Researcher: The target is glutathione S-transferase from Crotonoideae.

Target sequence: MQLFELGRKIWATKGEEQEAAKQGFIESLKLLEGELGEKPFFGGENLGYVDVALVPFYSWFYAYEVCGNFSIEAECPKLIEWAKRCLAKESVFNSLPDHKKVYGFMLELKKRFGIE

Starting minibinder sequence: SEEEIQKEVRANIISFLEFGYRIYLELEEDEEDNEESEETMYEIMYSVFLLLLRFAKEEGDEEAEEILDEIKKIFDGDGPEFFEELLKEVA

Predicted structure:
């Protein structure tokens, strides 16, 4: 599973490469939804290592959705609810950047490095 | 499987941090004033991951402790100063 690289290709590439990355990203998130199952967190009743490691990707979802023209919530609604449960924890809420700040950062990277 | 997911999650954290380090190097080579871009990169790419890992470590998660040790070994004093200072803060 290469969530980081697939997400990067969604915002940094176009055409067939972007579409393939989007499909792979969605497939990876659906696998994670299956592993979550009926648990509130990947750690079970409480946040665990996997939750802490994955939830920062939620801050990038807006950038991915805009660049890829798709809805992650439509594809993976259980993961969206999971991310909101994590954000209800004060330490997570206080640590994650706003999704539009991440989108602005992604635009700055494109501009600086000449990415269309 | 749960073990496969944990292994892949570890690899994704490492990839995130390596990308942030690459961005830092490119910003440093550009002699323009880029303090704002570096601060934003720091907040997004490093602070969130390392603070959440510190949180997990404080709850007694042995995997979080192992990945913090692995990050320190990978960047072993050769990383940018802001990254090394962040690692000291969360250790």

Modeller: Every structure and outcome here is a computed prediction, not a measurement.

Researcher: What does L27Y, in the binder's first helix, do?

Modeller: Predicted binding is essentially unchanged, so the starting design remains the running best. Both leucine and tyrosine rest against target Arg112, and the larger ring finds no additional partner.

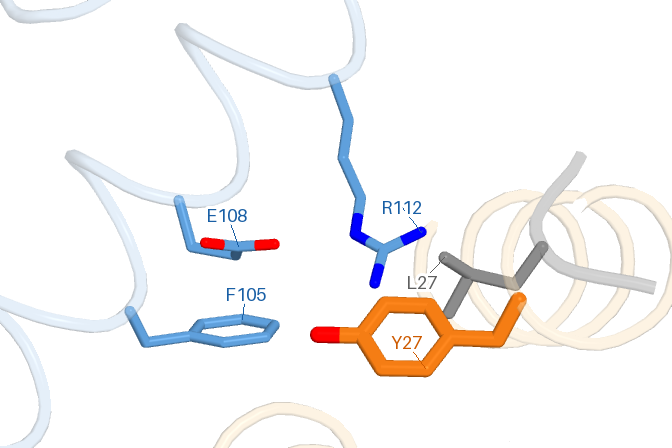
L27Y near target Phe105, Glu108 and Arg112, with the old side chain gray, the new one orange and target residues blue. Here and below, any dashes link polar atoms that lie close in one sampled model; the text goes by what most predictions agree on, which may be fewer bonds.

Researcher: And V9E, earlier in that helix?

Modeller: That mutant ranks far worse and is dropped. Binder Val9 nestles among target Tyr49, Ala53 and Leu54, whereas with glutamate the binder cannot be placed reliably. Burying a charge in this nonpolar patch is the likely problem.

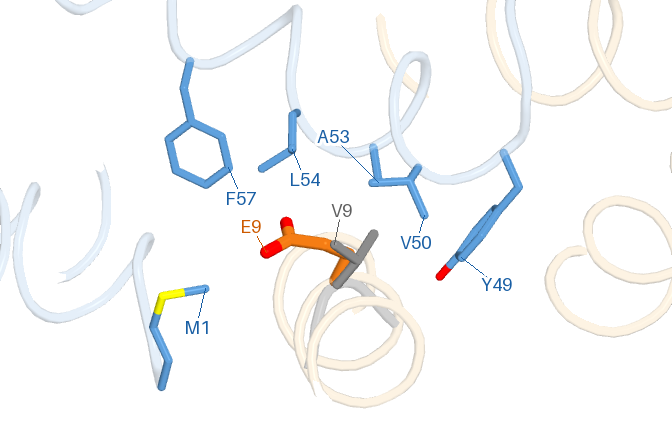
V9E with target Tyr49, Val50, Ala53 and Leu54.

Researcher: How does S37I fare in the second helix?

Modeller: It ranks about the same and is not kept. Binder Ser37 only grazes target Phe105 and Glu108, while isoleucine lies against both. That closer fit brings no evident advantage.

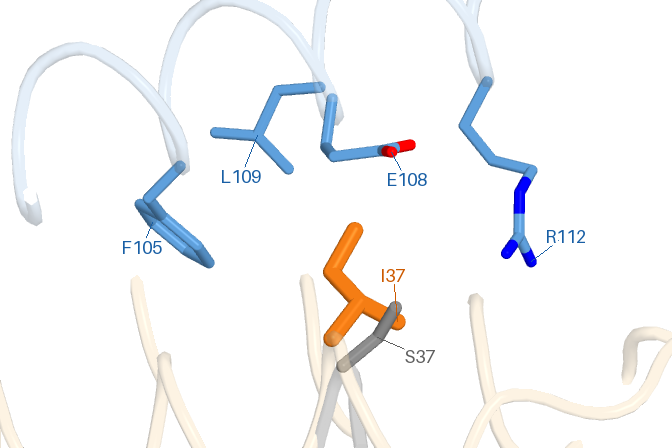
S37I with target Phe105, Glu108, Leu109 and Arg112.

Researcher: What about E26L, in the first helix?

Modeller: Predicted binding stays level, and the binder keeps Glu26. Either side chain leans on target Phe113, which suggests that glutamate's carbon stem serves as well as leucine here.

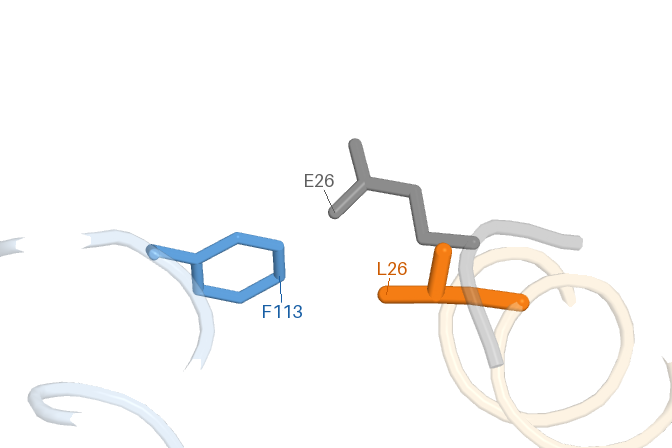
E26L beside target Phe113.

Researcher: What happens with N12E, also in the first helix?

Modeller: Predicted binding is greatly improved, and this mutant becomes the running best. Binder Asn12 hydrogen-bonds to the backbone of target Leu3 and Phe4 and touches target Phe57. Glutamate keeps all that, adds a backbone hydrogen bond to target Gln2, and fits against Gln2 and Leu3. Its longer reach and charged oxygens probably suit the backbone NH groups there. Elsewhere, binder Val9, Arg10 and Ile23 pick up contacts with target Val50, Tyr49 and Phe105, respectively.

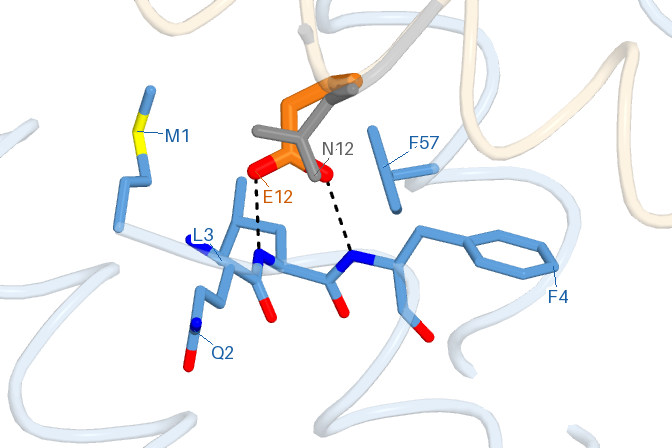
N12E with target Gln2, Leu3, Phe4 and Phe57.

Researcher: With N12E carried forward, what does the loop substitution D33T do?

Modeller: It ranks worse and is set aside. Binder Asp33 has no lasting contact with the target, and threonine merely brushes target Arg112. The contacts do not explain the decline.

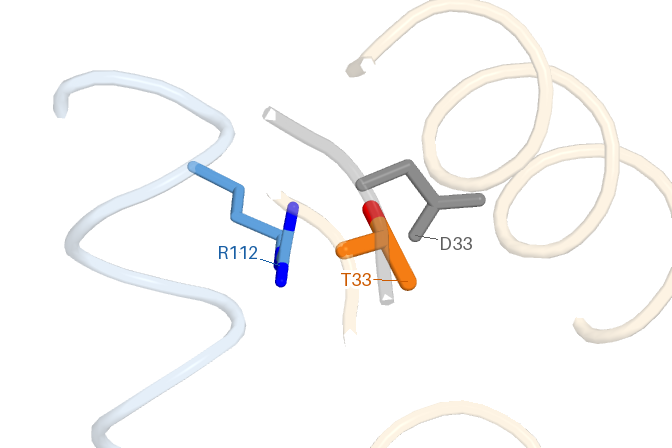
D33T near target Arg112.

Researcher: And E26I, back in the first helix?

Modeller: The ranking hardly moves, so the running best stands. Isoleucine meets target Phe113 as glutamate does. Taken with E26L, this suggests that a more hydrophobic aliphatic side chain offers little at this position.

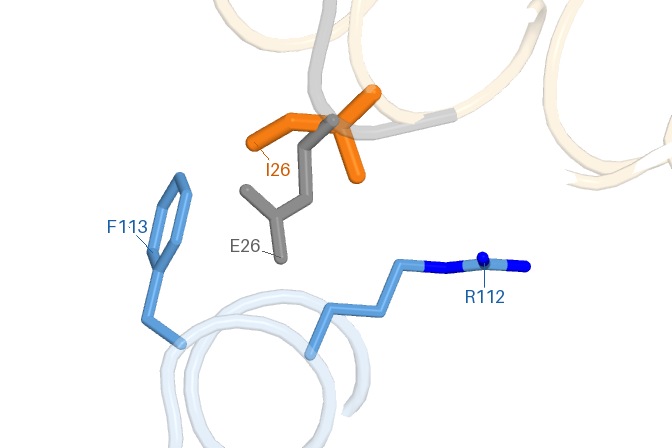
E26I with target Arg112 and Phe113.

Researcher: What comes of F55L, in the second helix?

Modeller: Predicted binding is sharply reduced, and the binder retains Phe55. In the running best, its ring lies against target Leu47 and Ser91. Leucine instead meets target Gly48, Tyr49 and Val52, while binder Glu12 loses target Phe57 and binder Phe16 loses target Trp60. The broad ring may help seat the whole binder in a way that leucine cannot.

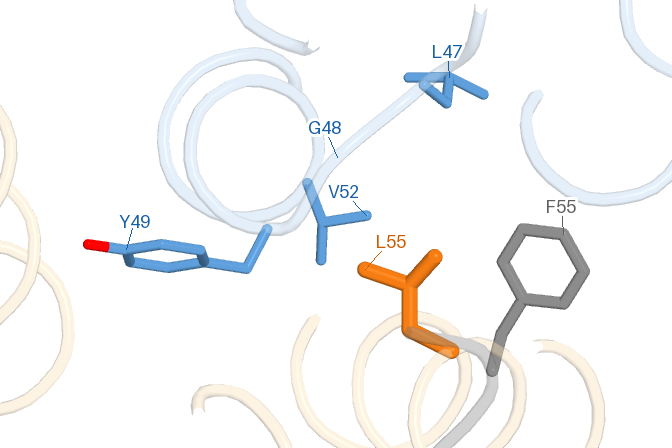
F55L with target Leu47, Gly48, Tyr49 and Val52, the old binder overlaid on the new pose.

Researcher: How about S37D, in the same helix?

Modeller: It leaves predicted binding about unchanged and is not adopted. Binder Ser37 now hydrogen-bonds to target Glu108. Aspartate forms a salt bridge with target Arg112 but also puts its negative charge near that of Glu108, so attraction and repulsion plausibly cancel.

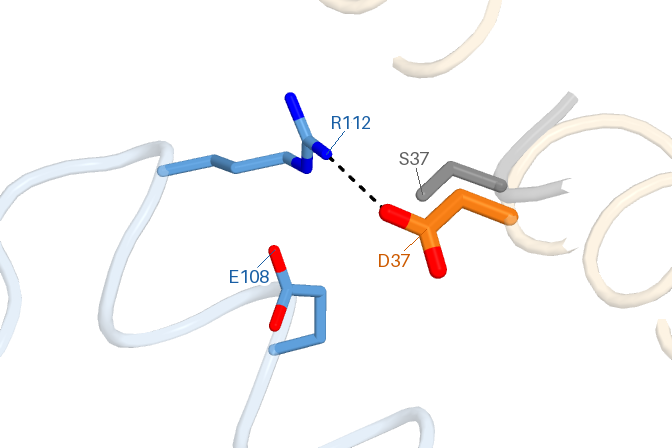
S37D with target Glu108 and Arg112.

Researcher: What does F19P do in the first helix?

Modeller: This mutant ranks far below the running best and is discarded. Binder Phe19 reaches target Phe4, Arg8, Trp11, Leu109 and Phe113, bridging residues distant in sequence. Proline holds none of them steadily, and the binder shifts. Losing the ring probably matters, and proline may also distort the helix because it lacks a backbone NH. This substitution cannot separate those effects.

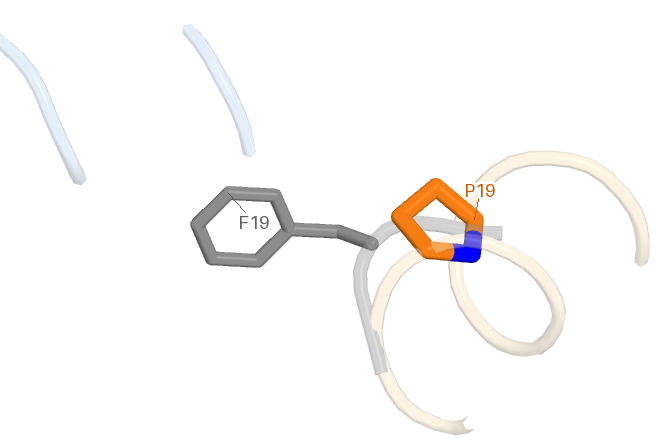
F19P, with the old binder overlaid on the new pose.

Researcher: And F16N, about a helical turn earlier?

Modeller: Predicted binding is greatly reduced, so Phe16 stays in the binder. Its ring sits in an aromatic cluster of target Phe4, Phe57 and Trp60, of which asparagine keeps only Phe4. Binder Val9 also parts from target Tyr49 and Ala53. A small polar amide seems a poor filler for this hydrophobic space.

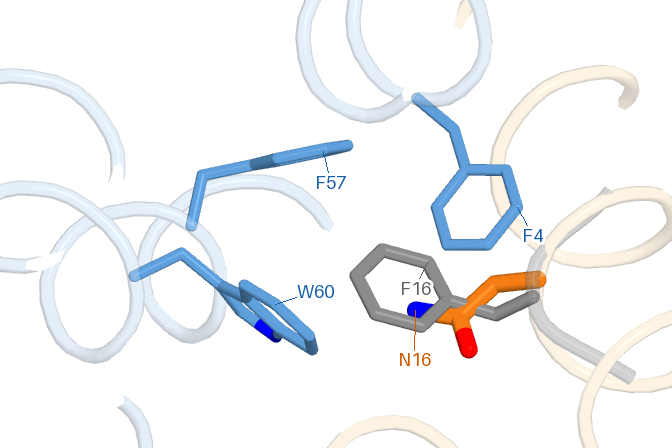
F16N with target Phe4, Phe57 and Trp60.

Researcher: How does L51F, in the second helix, compare?

Modeller: It ranks much worse and is dropped. Binder Leu51 touches target Ser95, and phenylalanine adds target Val52, Ser91 and Val92. However, binder Ile5 loses target Val50, and binder Val9 loses target Tyr49 and Ala53. The extra bulk may gain local contact at the price of prying the first helix away.

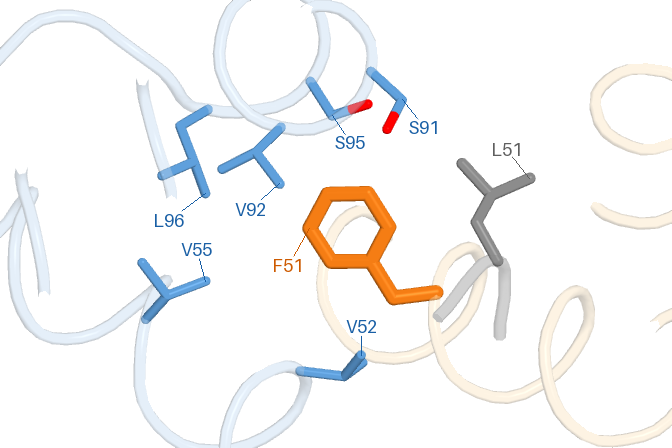
L51F with target Val52, Ser91, Val92 and Ser95, the old binder overlaid on the new pose.

Researcher: What about I23Y, in the first helix?

Modeller: Predicted binding is reduced, leaving the running best as it is. Binder Ile23 fits against target Phe105, Leu109 and Phe113. Tyrosine keeps the first two but trades Phe113 for target Arg112, and binder Ile13 and Leu53 lose target Tyr49. The long ring with its polar tip may suit this nonpolar patch less well.

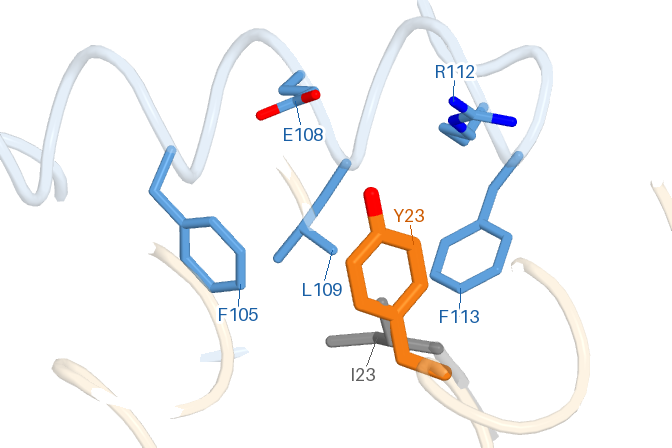
I23Y with target Phe105, Leu109, Arg112 and Phe113.

Researcher: What is the effect of I44E, in the second helix?

Modeller: The mutant ranks far worse and is not kept. Binder Ile44 is surrounded by target Trp60, Pro97, Lys101, Val102 and Phe105. Glutamate retains only Pro97, and binder Phe16 comes away from target Phe57 and Trp60. Despite the nearby lysine, this pocket appears to need a hydrophobic occupant, probably because stripping water from a carboxylate is costly.

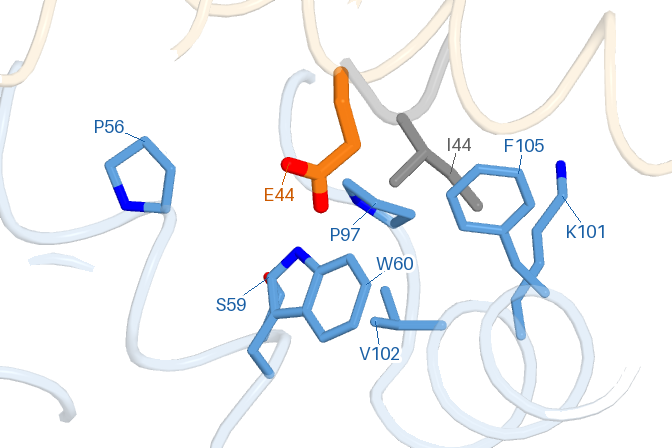
I44E with target Trp60, Pro97, Lys101, Val102 and Phe105.

Researcher: And R22K, in the first helix?

Modeller: It reduces predicted binding, so arginine stays. Binder Arg22 only skims target Phe113, and lysine has no stable partner. Some contacts vanish elsewhere, including binder Met45 with target Phe4, but the charge is conserved and the local contacts offer no clear explanation.

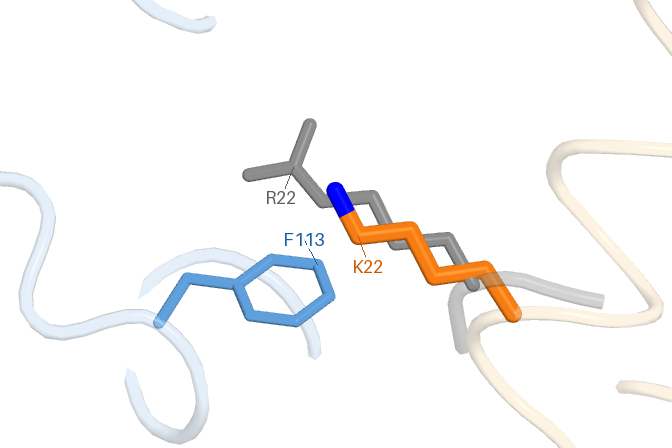
R22K near target Phe113.

Researcher: What does I5L do, near the start of that helix?

Modeller: Predicted binding is improved, making this the running best. Binder Ile5 contacts target Glu35 and Val50. Leucine holds both and also reaches target Leu32 and Phe42. The two side chains are the same size, so shape is the likely reason: leucine branches farther from the backbone and may reach deeper into the pocket.

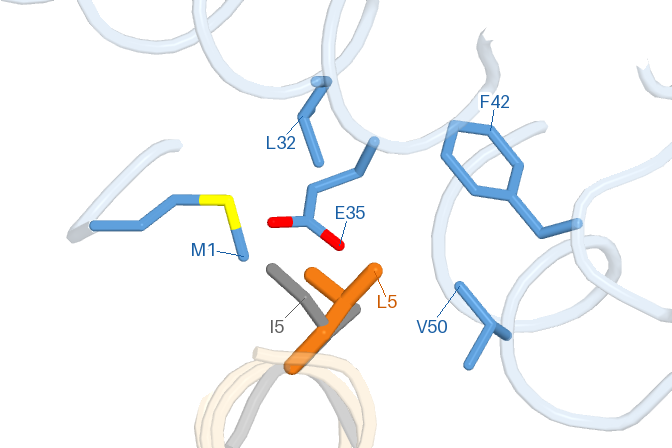
I5L with target Leu32, Glu35, Phe42 and Val50.

Researcher: Which design is best overall?

Modeller: The I5L/N12E mutant, which ranks far better than the starting design and has a confidently predicted interface.

Final sequence: SEEELQKEVRAEIISFLEFGYRIYLELEEDEEDNEESEETMYEIMYSVFLLLLRFAKEEGDEEAEEILDEIKKIFDGDGPEFFEELLKEVA

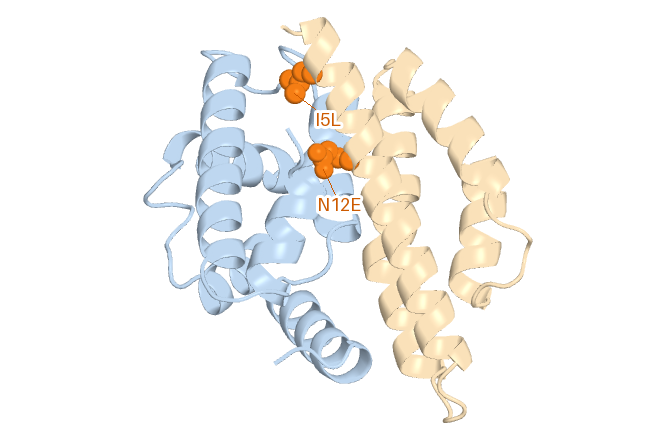
The whole final complex, with the target pale blue, the binder pale orange and the I5L/N12E side chains as orange spheres.

Researcher: So what does this target want from a binder?

Modeller: The predictions favor a hydrophobic face across the binder's first two helices, with a well-placed polar anchor. That anchor is binder Glu12, hydrogen-bonding to the backbone of target Leu3 and Phe4.

Along the binder's first helix, they favor leucine at position 5 for the pocket around target Leu32 and Phe42, and a small nonpolar residue at 9 against target Tyr49, Ala53 and Leu54. Aromatic rings are favored at binder positions 16 and 19, the former meeting target Phe4, Phe57 and Trp60, the latter spanning target Trp11 and Phe113. At 23, compact isoleucine is preferred to tyrosine. On the second helix, they favor hydrophobic Ile44 between target Trp60 and Phe105, with leucine at 51 and phenylalanine at 55. Size matters in both directions, since enlarging 51 or shrinking 55 sharply reduces predicted binding.

Binder positions 26, 27 and 37 tolerate the substitutions tried without gaining from them, while Arg22 and Asp33 are preferred to lysine and threonine for unclear reasons. Above all, the predictions favor avoiding a buried negative charge at 9 or 44, a small polar residue at 16, proline at 19, and added bulk that wins local contacts while loosening the rest of the interface.